Side-chain changes in a minibinder against a YubB ferredoxin-like protein

The target was the YubB ferredoxin-like domain-containing protein from the Terrabacteria group.

Target sequence: MGYRSDIRIVTTKDGFEKLKEFVKKYLEEKKLDIKEYNLLEELDTKADGKEQCYFGWNGLKWYEGDYPEVDAIMNGINYLGENEYSYRYMRIGESYDDIEEQSYDGEKDNEICLEYPNMIREFDDEYLKDLIEDKKLENLEENKEEIDI

Starting binder sequence: MKLFPRLKIKPDPDTGQYYVLIYVFLEDEDGNDYKIFKKIEYVNDLDEGRAYLKEFNKKFRAAKRKFNALQ

In silico complex, binder last:
């Protein structure tokens, strides 16, 4: 099981339509199977508002350059910004501090104030329990500065 | 010719801070991209980074309008 990320994107309704069009065209130009590589057809979460769309995936290997389905999405959001559509992008990796964002407020839809993805932190109880129990055992066994082998 | 940015926030694992990373690209008429500006600014949390980038975004759009008007 390789390193995995959770991804969230917010864009305008027009931005989402442009993203869908771009991803299809991108995959067709690469001669890739849309049913296998179009991640927009396999969303783990999606919210369609009056002005905004929020969507994404959980637990994907998210490496640009290595996965054409990832490249389609990332080139797609870059295309949105280049064409003055607004977006928010956030990636959260498995490591605690592995958080990455990219964003743009575009001239075509700047009146729509896009929300940011909101992240909730949870305690990793097992990490600390394991650490304390190991340290407790080590402290009971370790007791002096004698010469070791 | 077109101007466009990439506006990012990334963690700095060495300091525990975040930093904003700004690129500005110039795309010529042949489709070649040239990175003409790079800026890094350290911030204490995501909210500071987002606020910084919102201000830069407004200034950039204004600059882009001026650039486009001169062509």
């Amino acid at each position: 099981m390789g390193y995995r990320s959770d991804i969230r994107i917010v864009t305008t309704k027009d931005g989402f339509e442009k993203l869908k069009e771009f991803v299809k065209k991108y995959l067709e130009e690469k001669k890739l199977d849309i049913k296998e590589y179009n991640l927009l057809e396999e969303l783990d979460t999606k919210a369609d508002g009056k002005e905004q769309c929020y969507f994404g995936w959980n637990g994907l290997k998210w490496y640009e350059g290595d996965y054409p389905e990832v490249d389609a999405i990332m080139n797609g959001i870059n295309y949105l910004g280049e064409n003055e559509y607004s977006y928010r992008y956030m990636r959260i990796g498995e490591s605690y501090d592995d958080i990455e964002e990219q964003s743009y407020d575009g001239e075509k839809d700047n009146e729509i104030c896009l929300e940011y993805p909101n992240m909730i932190r949870e305690f990793d109880d097992e990490y600390l329990k394991d650490l304390i129990e190991d340290k407790k055992l080590e402290n009971l066994e370790e007791n002096k500065e004698e010469i070791d082998i | 010719m077109k101007l466009f940015p990439r506006l990012k926030i990334k963690p700095d694992p060495d300091t525990g801070q975040y930093y904003v990373l700004i690129y500005v690209f110039l795309e010529d008429e042949d489709g070649n991209d040239y990175k003409i500006f790079k800026k890094i600014e350290y911030v204490n949390d995501l909210d500071e980074g987002r606020a910084y980038l919102k201000e830069f975004n407004k200034k950039f759009r204004a600059a882009k309008r001026k650039f486009n008007a001169l062509q």

All structures and effects on binding were predicted by computer rather than measured.

Design 1. Relative to the starting sequence, which served as the first template, Y18→F gave an equivalent predicted binder. On the binder's second strand, tyrosine had only grazed target I99 and R121, and phenylalanine kept the faint contact with I99. The hydroxyl appeared to contribute little, and the template stayed as it was.

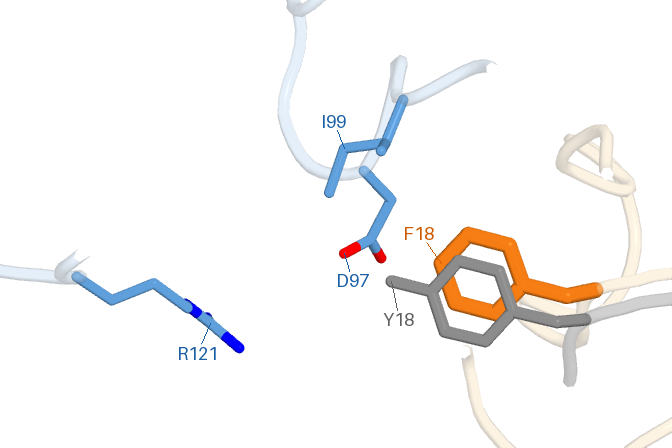
Binder change Y18→F, with the old side chain in gray, the new one in orange, and target D97, I99 and R121 in blue. The close-ups each come from a single predicted structure, whose polar contacts are dashed; a bond that most other predictions lack is treated as absent in the text.

Design 2. The P11→V variant's predicted engagement with the target intensified greatly. Proline, on the binder's first strand, had rested against target D97, whereas valine reached both D97 and I99. Binder R50 also gained a hydrogen bond to the backbone of target P117, while binder K10 lost its packing against target E100. Valine favors strands and offers a branched, nonpolar surface to isoleucine, either of which may have helped. This design became the template.

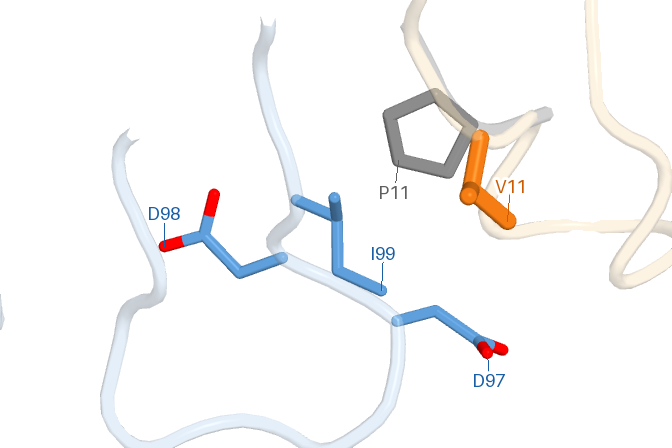
Binder change P11→V, with target D97, D98 and I99.

Design 3. With R61→M, the binder was predicted to bind about as well as before. From the binder's helix, arginine had hydrogen-bonded to the backbone of target D105, formed a salt bridge with E107 and leaned on N110. Methionine instead lay against target G106 and E107, and binder K2 picked up contacts with target E82, including a hydrogen bond to its backbone. The new contacts may have offset the lost ones. The change was not kept.

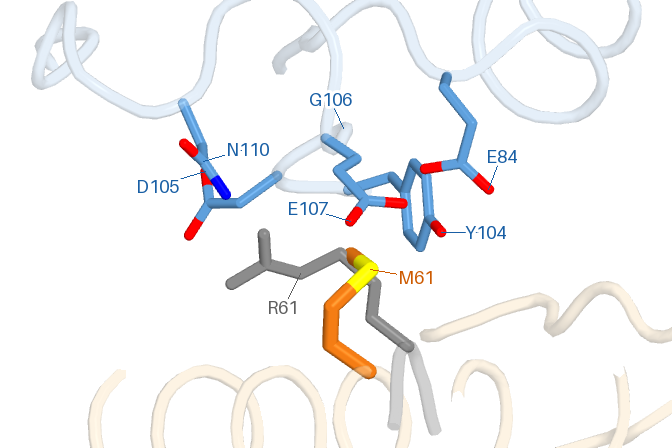
Binder change R61→M, with target residues including D105, G106, E107 and N110.

Design 4. The prediction for L53→H was a loss in affinity. Both side chains at this helix position merely brushed target S103. Elsewhere, binder N57, F60 and R61 lost their packing against target D105, Y104 and N110, respectively, although binder R6 and K64 gained contacts. A polar ring in place of leucine may have disturbed how the helix sat on the target. The template kept L53.

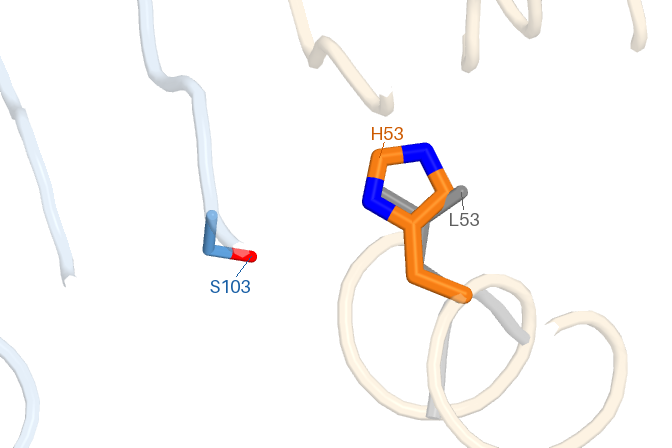
Binder change L53→H, with target S103.

Design 5. In silico, the I9→L variant's affinity declined relative to the template. Both isomers touched target E101 and shared a main-chain hydrogen bond with it, so the local contacts did not explain the result. Despite gains elsewhere, salt bridges from binder K8 and R61 to target E100 and E107 disappeared, as did the contact of binder F60 with target Y104. Isoleucine's branching near the backbone may have supported the first strand better, and it was retained.

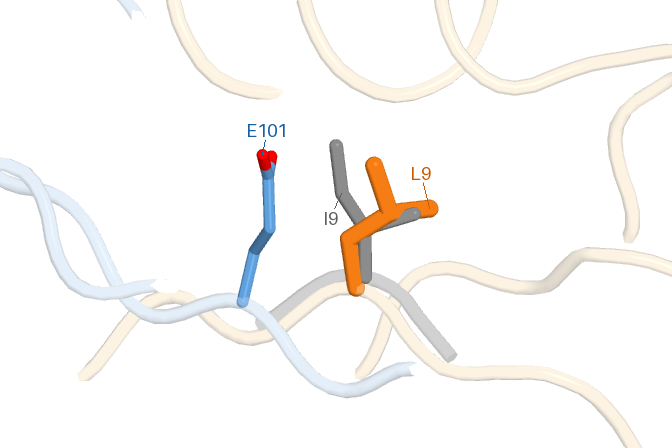
Binder change I9→L, with target E101.

Design 6. Compared with the template, L7→M produced an equally good binder in the prediction. Methionine preserved the first strand's main-chain hydrogen bond to target S103 and added contact with target Y104. One flexible, nonpolar side chain seemed able to stand in for another, but the extra contact brought no evident benefit. The template was unchanged.

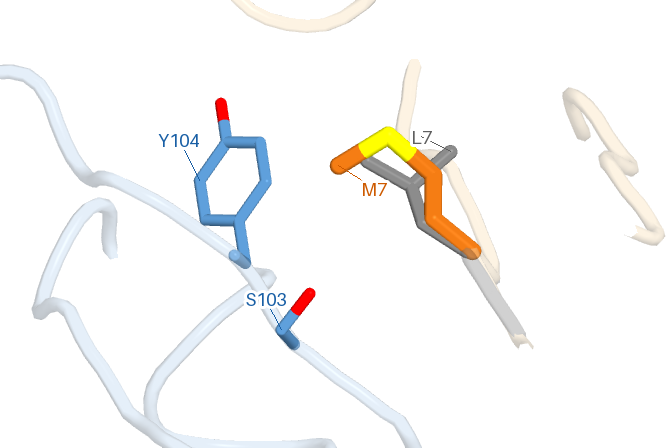
Binder change L7→M, with target S103 and Y104.

Design 7. The F4→Q variant's modelled engagement remained steady. Near the start of the binder's first strand, glutamine lay against target E82 just as phenylalanine had, suggesting that this contact did not need an aromatic ring. The change was not carried forward.

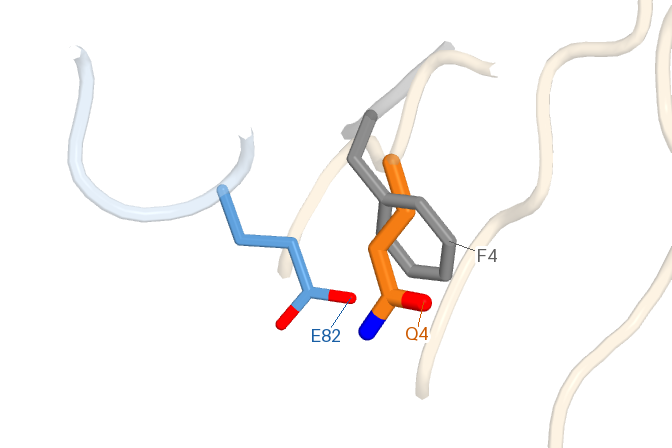
Binder change F4→Q, with target E82.

Design 8. As for L7→H, the binder was predicted to bind far worse. Leucine's backbone had paired with that of target S103, but the histidine variant could not be placed reliably on the target, so its contacts were unknown. A rigid, polar ring was perhaps ill suited to a site that had accepted leucine and methionine. Leucine stayed.

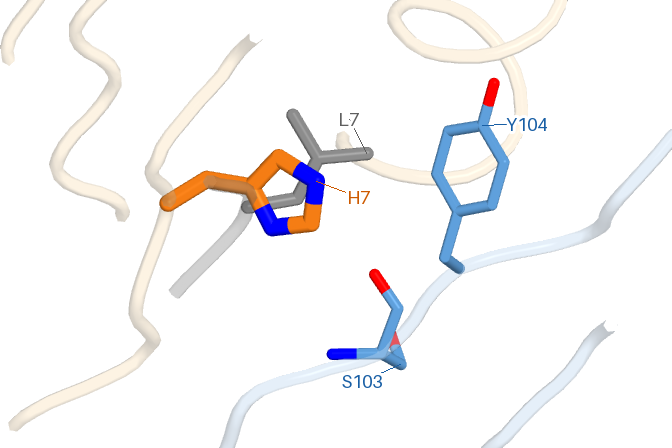
Binder change L7→H, with target S103 and Y104.

Design 9. For E27→R, the computed result was a gain in affinity. Glutamate on the binder's second strand had put a negative charge close to target E82, and arginine formed a salt bridge with that same residue. Turning repulsion into attraction was the likely reason for the gain. This design, carrying V11 and R27, became the template.

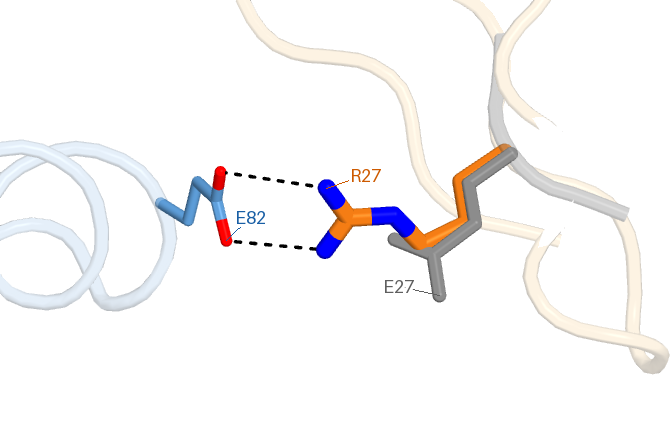
Binder change E27→R, with target E82.

Design 10. In silico, the F4→N variant's affinity was on par with the template. Asparagine maintained the contact with target E82, although binder R6 lost its hydrogen bond to target N78. Together with the glutamine result, this suggested that binder position 4 tolerated smaller, polar side chains. F4 remained in the template.

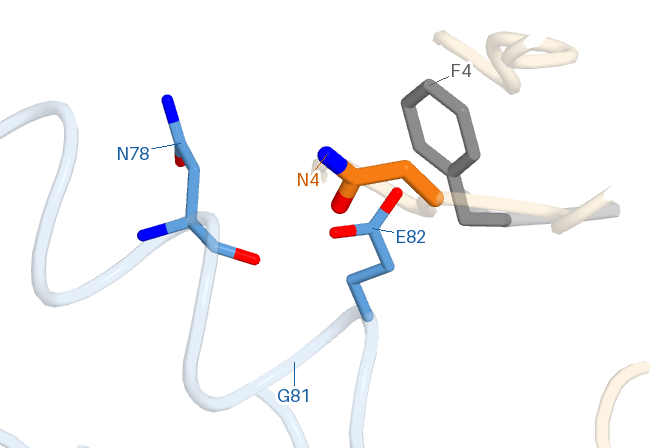
Binder change F4→N, with target N78, G81 and E82.

Design 11. Relative to the template, G16→P made an equivalent predicted binder. Glycine, on the binder's second strand, had scarcely reached target D97, whereas proline settled against it. Binder K2 also gained a hydrogen bond to target N83. The rigid ring was apparently accommodated without adding much, and the change was not kept.

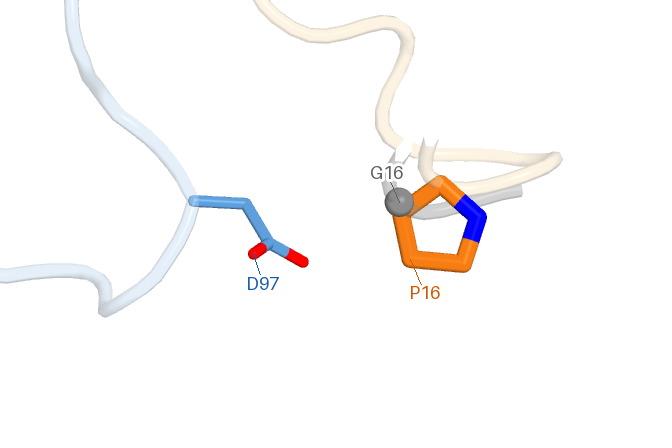
Binder change G16→P, with target D97.

Design 12. The L7→Q variant's predicted engagement faded. The main-chain bond to target S103 survived, and binder R6 and K10 gained contacts with target Q102 and E100. In the helix, however, binder N57 lost its packing against target Y104 and D105, and binder F60 lost its own against Y104. Because glutamine is close to methionine in size, its polarity was the more plausible problem. The template kept leucine.

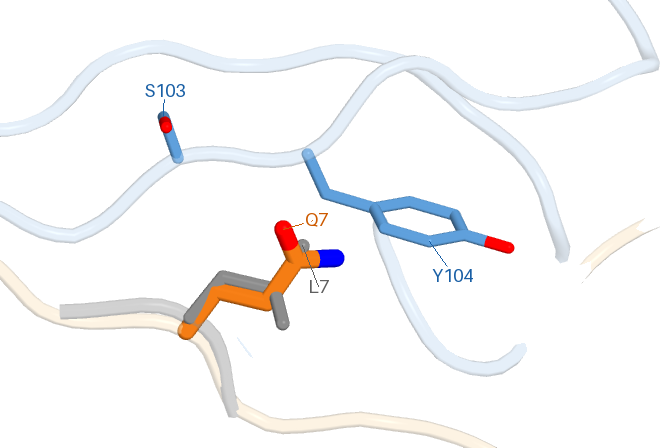
Binder change L7→Q, with target S103 and Y104.

Design 13. With R61→K, the modelled binder ended up binding worse. Lysine held the salt bridge to target E107 but lacked arginine's hydrogen bond to the D105 backbone and its contact with N110. Binder F60 and K64 also lost packing against target Y104 and E84. Since neutral methionine had been tolerated on an earlier template, side-chain fit seemed to matter more here than charge alone. Arginine was retained.

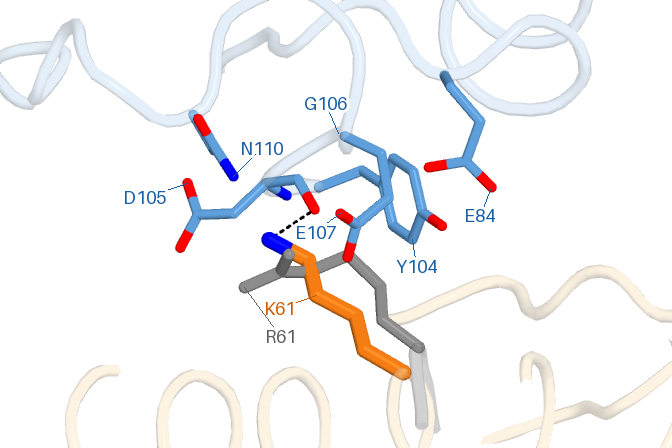
Binder change R61→K, with target E84, Y104, D105, G106, E107 and N110.

Design 14. The prediction for L7→G was a drop in affinity. Glycine still made the main-chain bond to target S103, but binder N57 lost its hydrogen bond and packing with target D105, and binder K54 no longer rested on target Y116. Removing the side chain may have loosened the strand and withdrawn nonpolar support from the helix. The change was dropped.

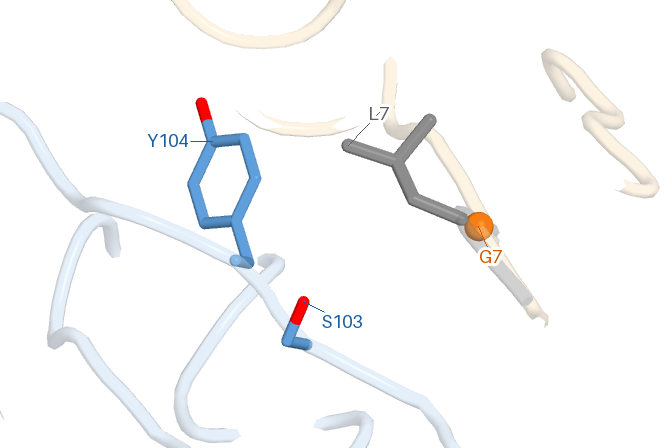
Binder change L7→G, with target S103 and Y104.

Design 15. When L7→M was made on the template containing R27, its computed affinity was on par with that template. Methionine again kept the main-chain bond to target S103 and reached Y104, though this time binder R61 lost its hydrogen bond to the backbone of target D105. The result supported a preference for nonpolar chains at this position, and leucine stayed.

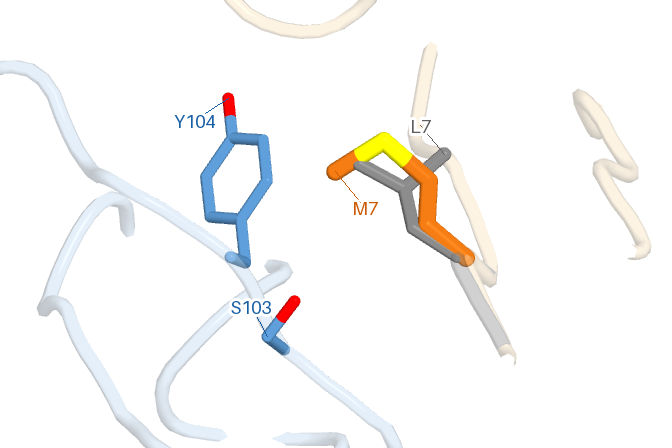
Binder change L7→M, with target S103 and Y104.

Design 16. Relative to the template, K2→L gave a better predicted binder. At the start of the binder's first strand, lysine had lain against target E82, while leucine only skimmed it. Binder K8 also lost a salt bridge with target E100. These reduced contacts did not explain the improvement. This design became the template.

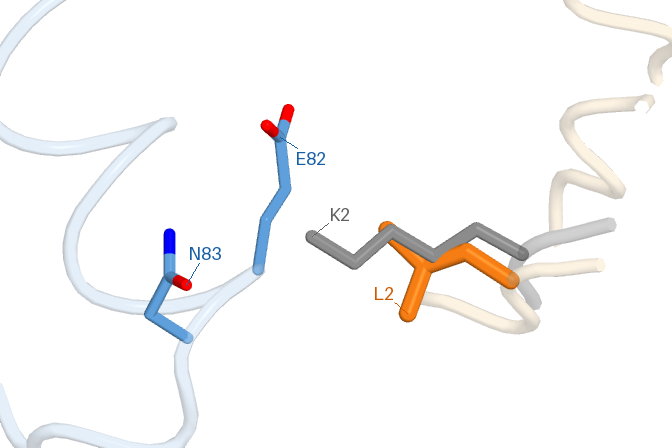
Binder change K2→L, with target E82 and N83.

Design 17. The R65→N variant's engagement was predicted to weaken. Arginine, late in the binder's helix, had formed a salt bridge with target E107, which the shorter, neutral asparagine hardly reached. Binder K64 also lost packing against target E84, while binder Y18 gained some against target I99. The missing charge pair probably accounted for the decline, and R65 was kept.

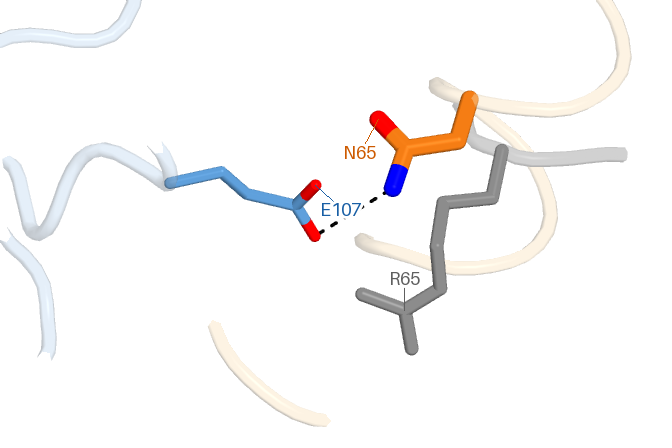
Binder change R65→N, with target E107.

The best design overall was design 16, which combined P11→V, E27→R and K2→L. It was predicted to bind far better than the starting sequence, and its interface was modelled with confidence.

Final binder sequence: MLLFPRLKIKVDPDTGQYYVLIYVFLRDEDGNDYKIFKKIEYVNDLDEGRAYLKEFNKKFRAAKRKFNALQ

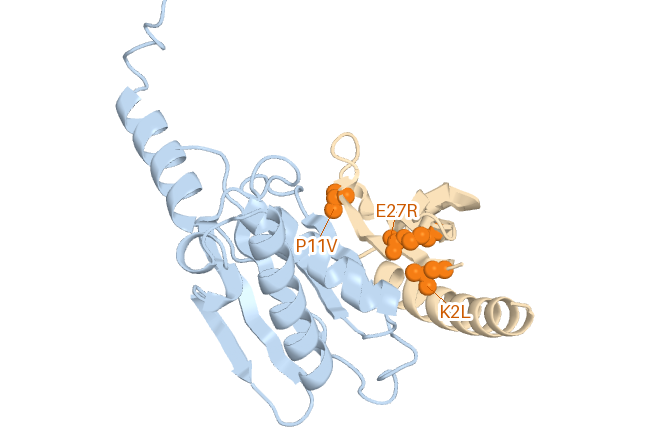
The whole final complex, with the target in pale blue, the binder in pale orange and the side chains that differ from the start as orange spheres.

The predictions favored a binder whose first strand paired with the target's, through main-chain hydrogen bonds from binder positions 7 and 9 to target S103 and E101. Along that strand they preferred leucine or methionine at 7, isoleucine over leucine at 9, and valine over proline at 11, beside target D97 and I99. Leucine was preferred to lysine at binder position 2 for unclear reasons, while positions 4, 16 and 18 tolerated the changes tried.

Around the strand, the predictions favored positive side chains facing the target's acidic surface: binder R6 and R27 at target E82, binder R50 at E101, binder K54 at D105, binder K64 at E84, and binder R61 and R65 at E107. Binder N57 and F60 rested against target Y104. Of these binder positions, only 27, 61 and 65 were varied, and arginine suited all three, with methionine comparable at 61. The predicted choices to avoid in the binder were a negative charge at 27, histidine, glutamine or glycine at 7, histidine at 53, lysine at 61 and asparagine at 65.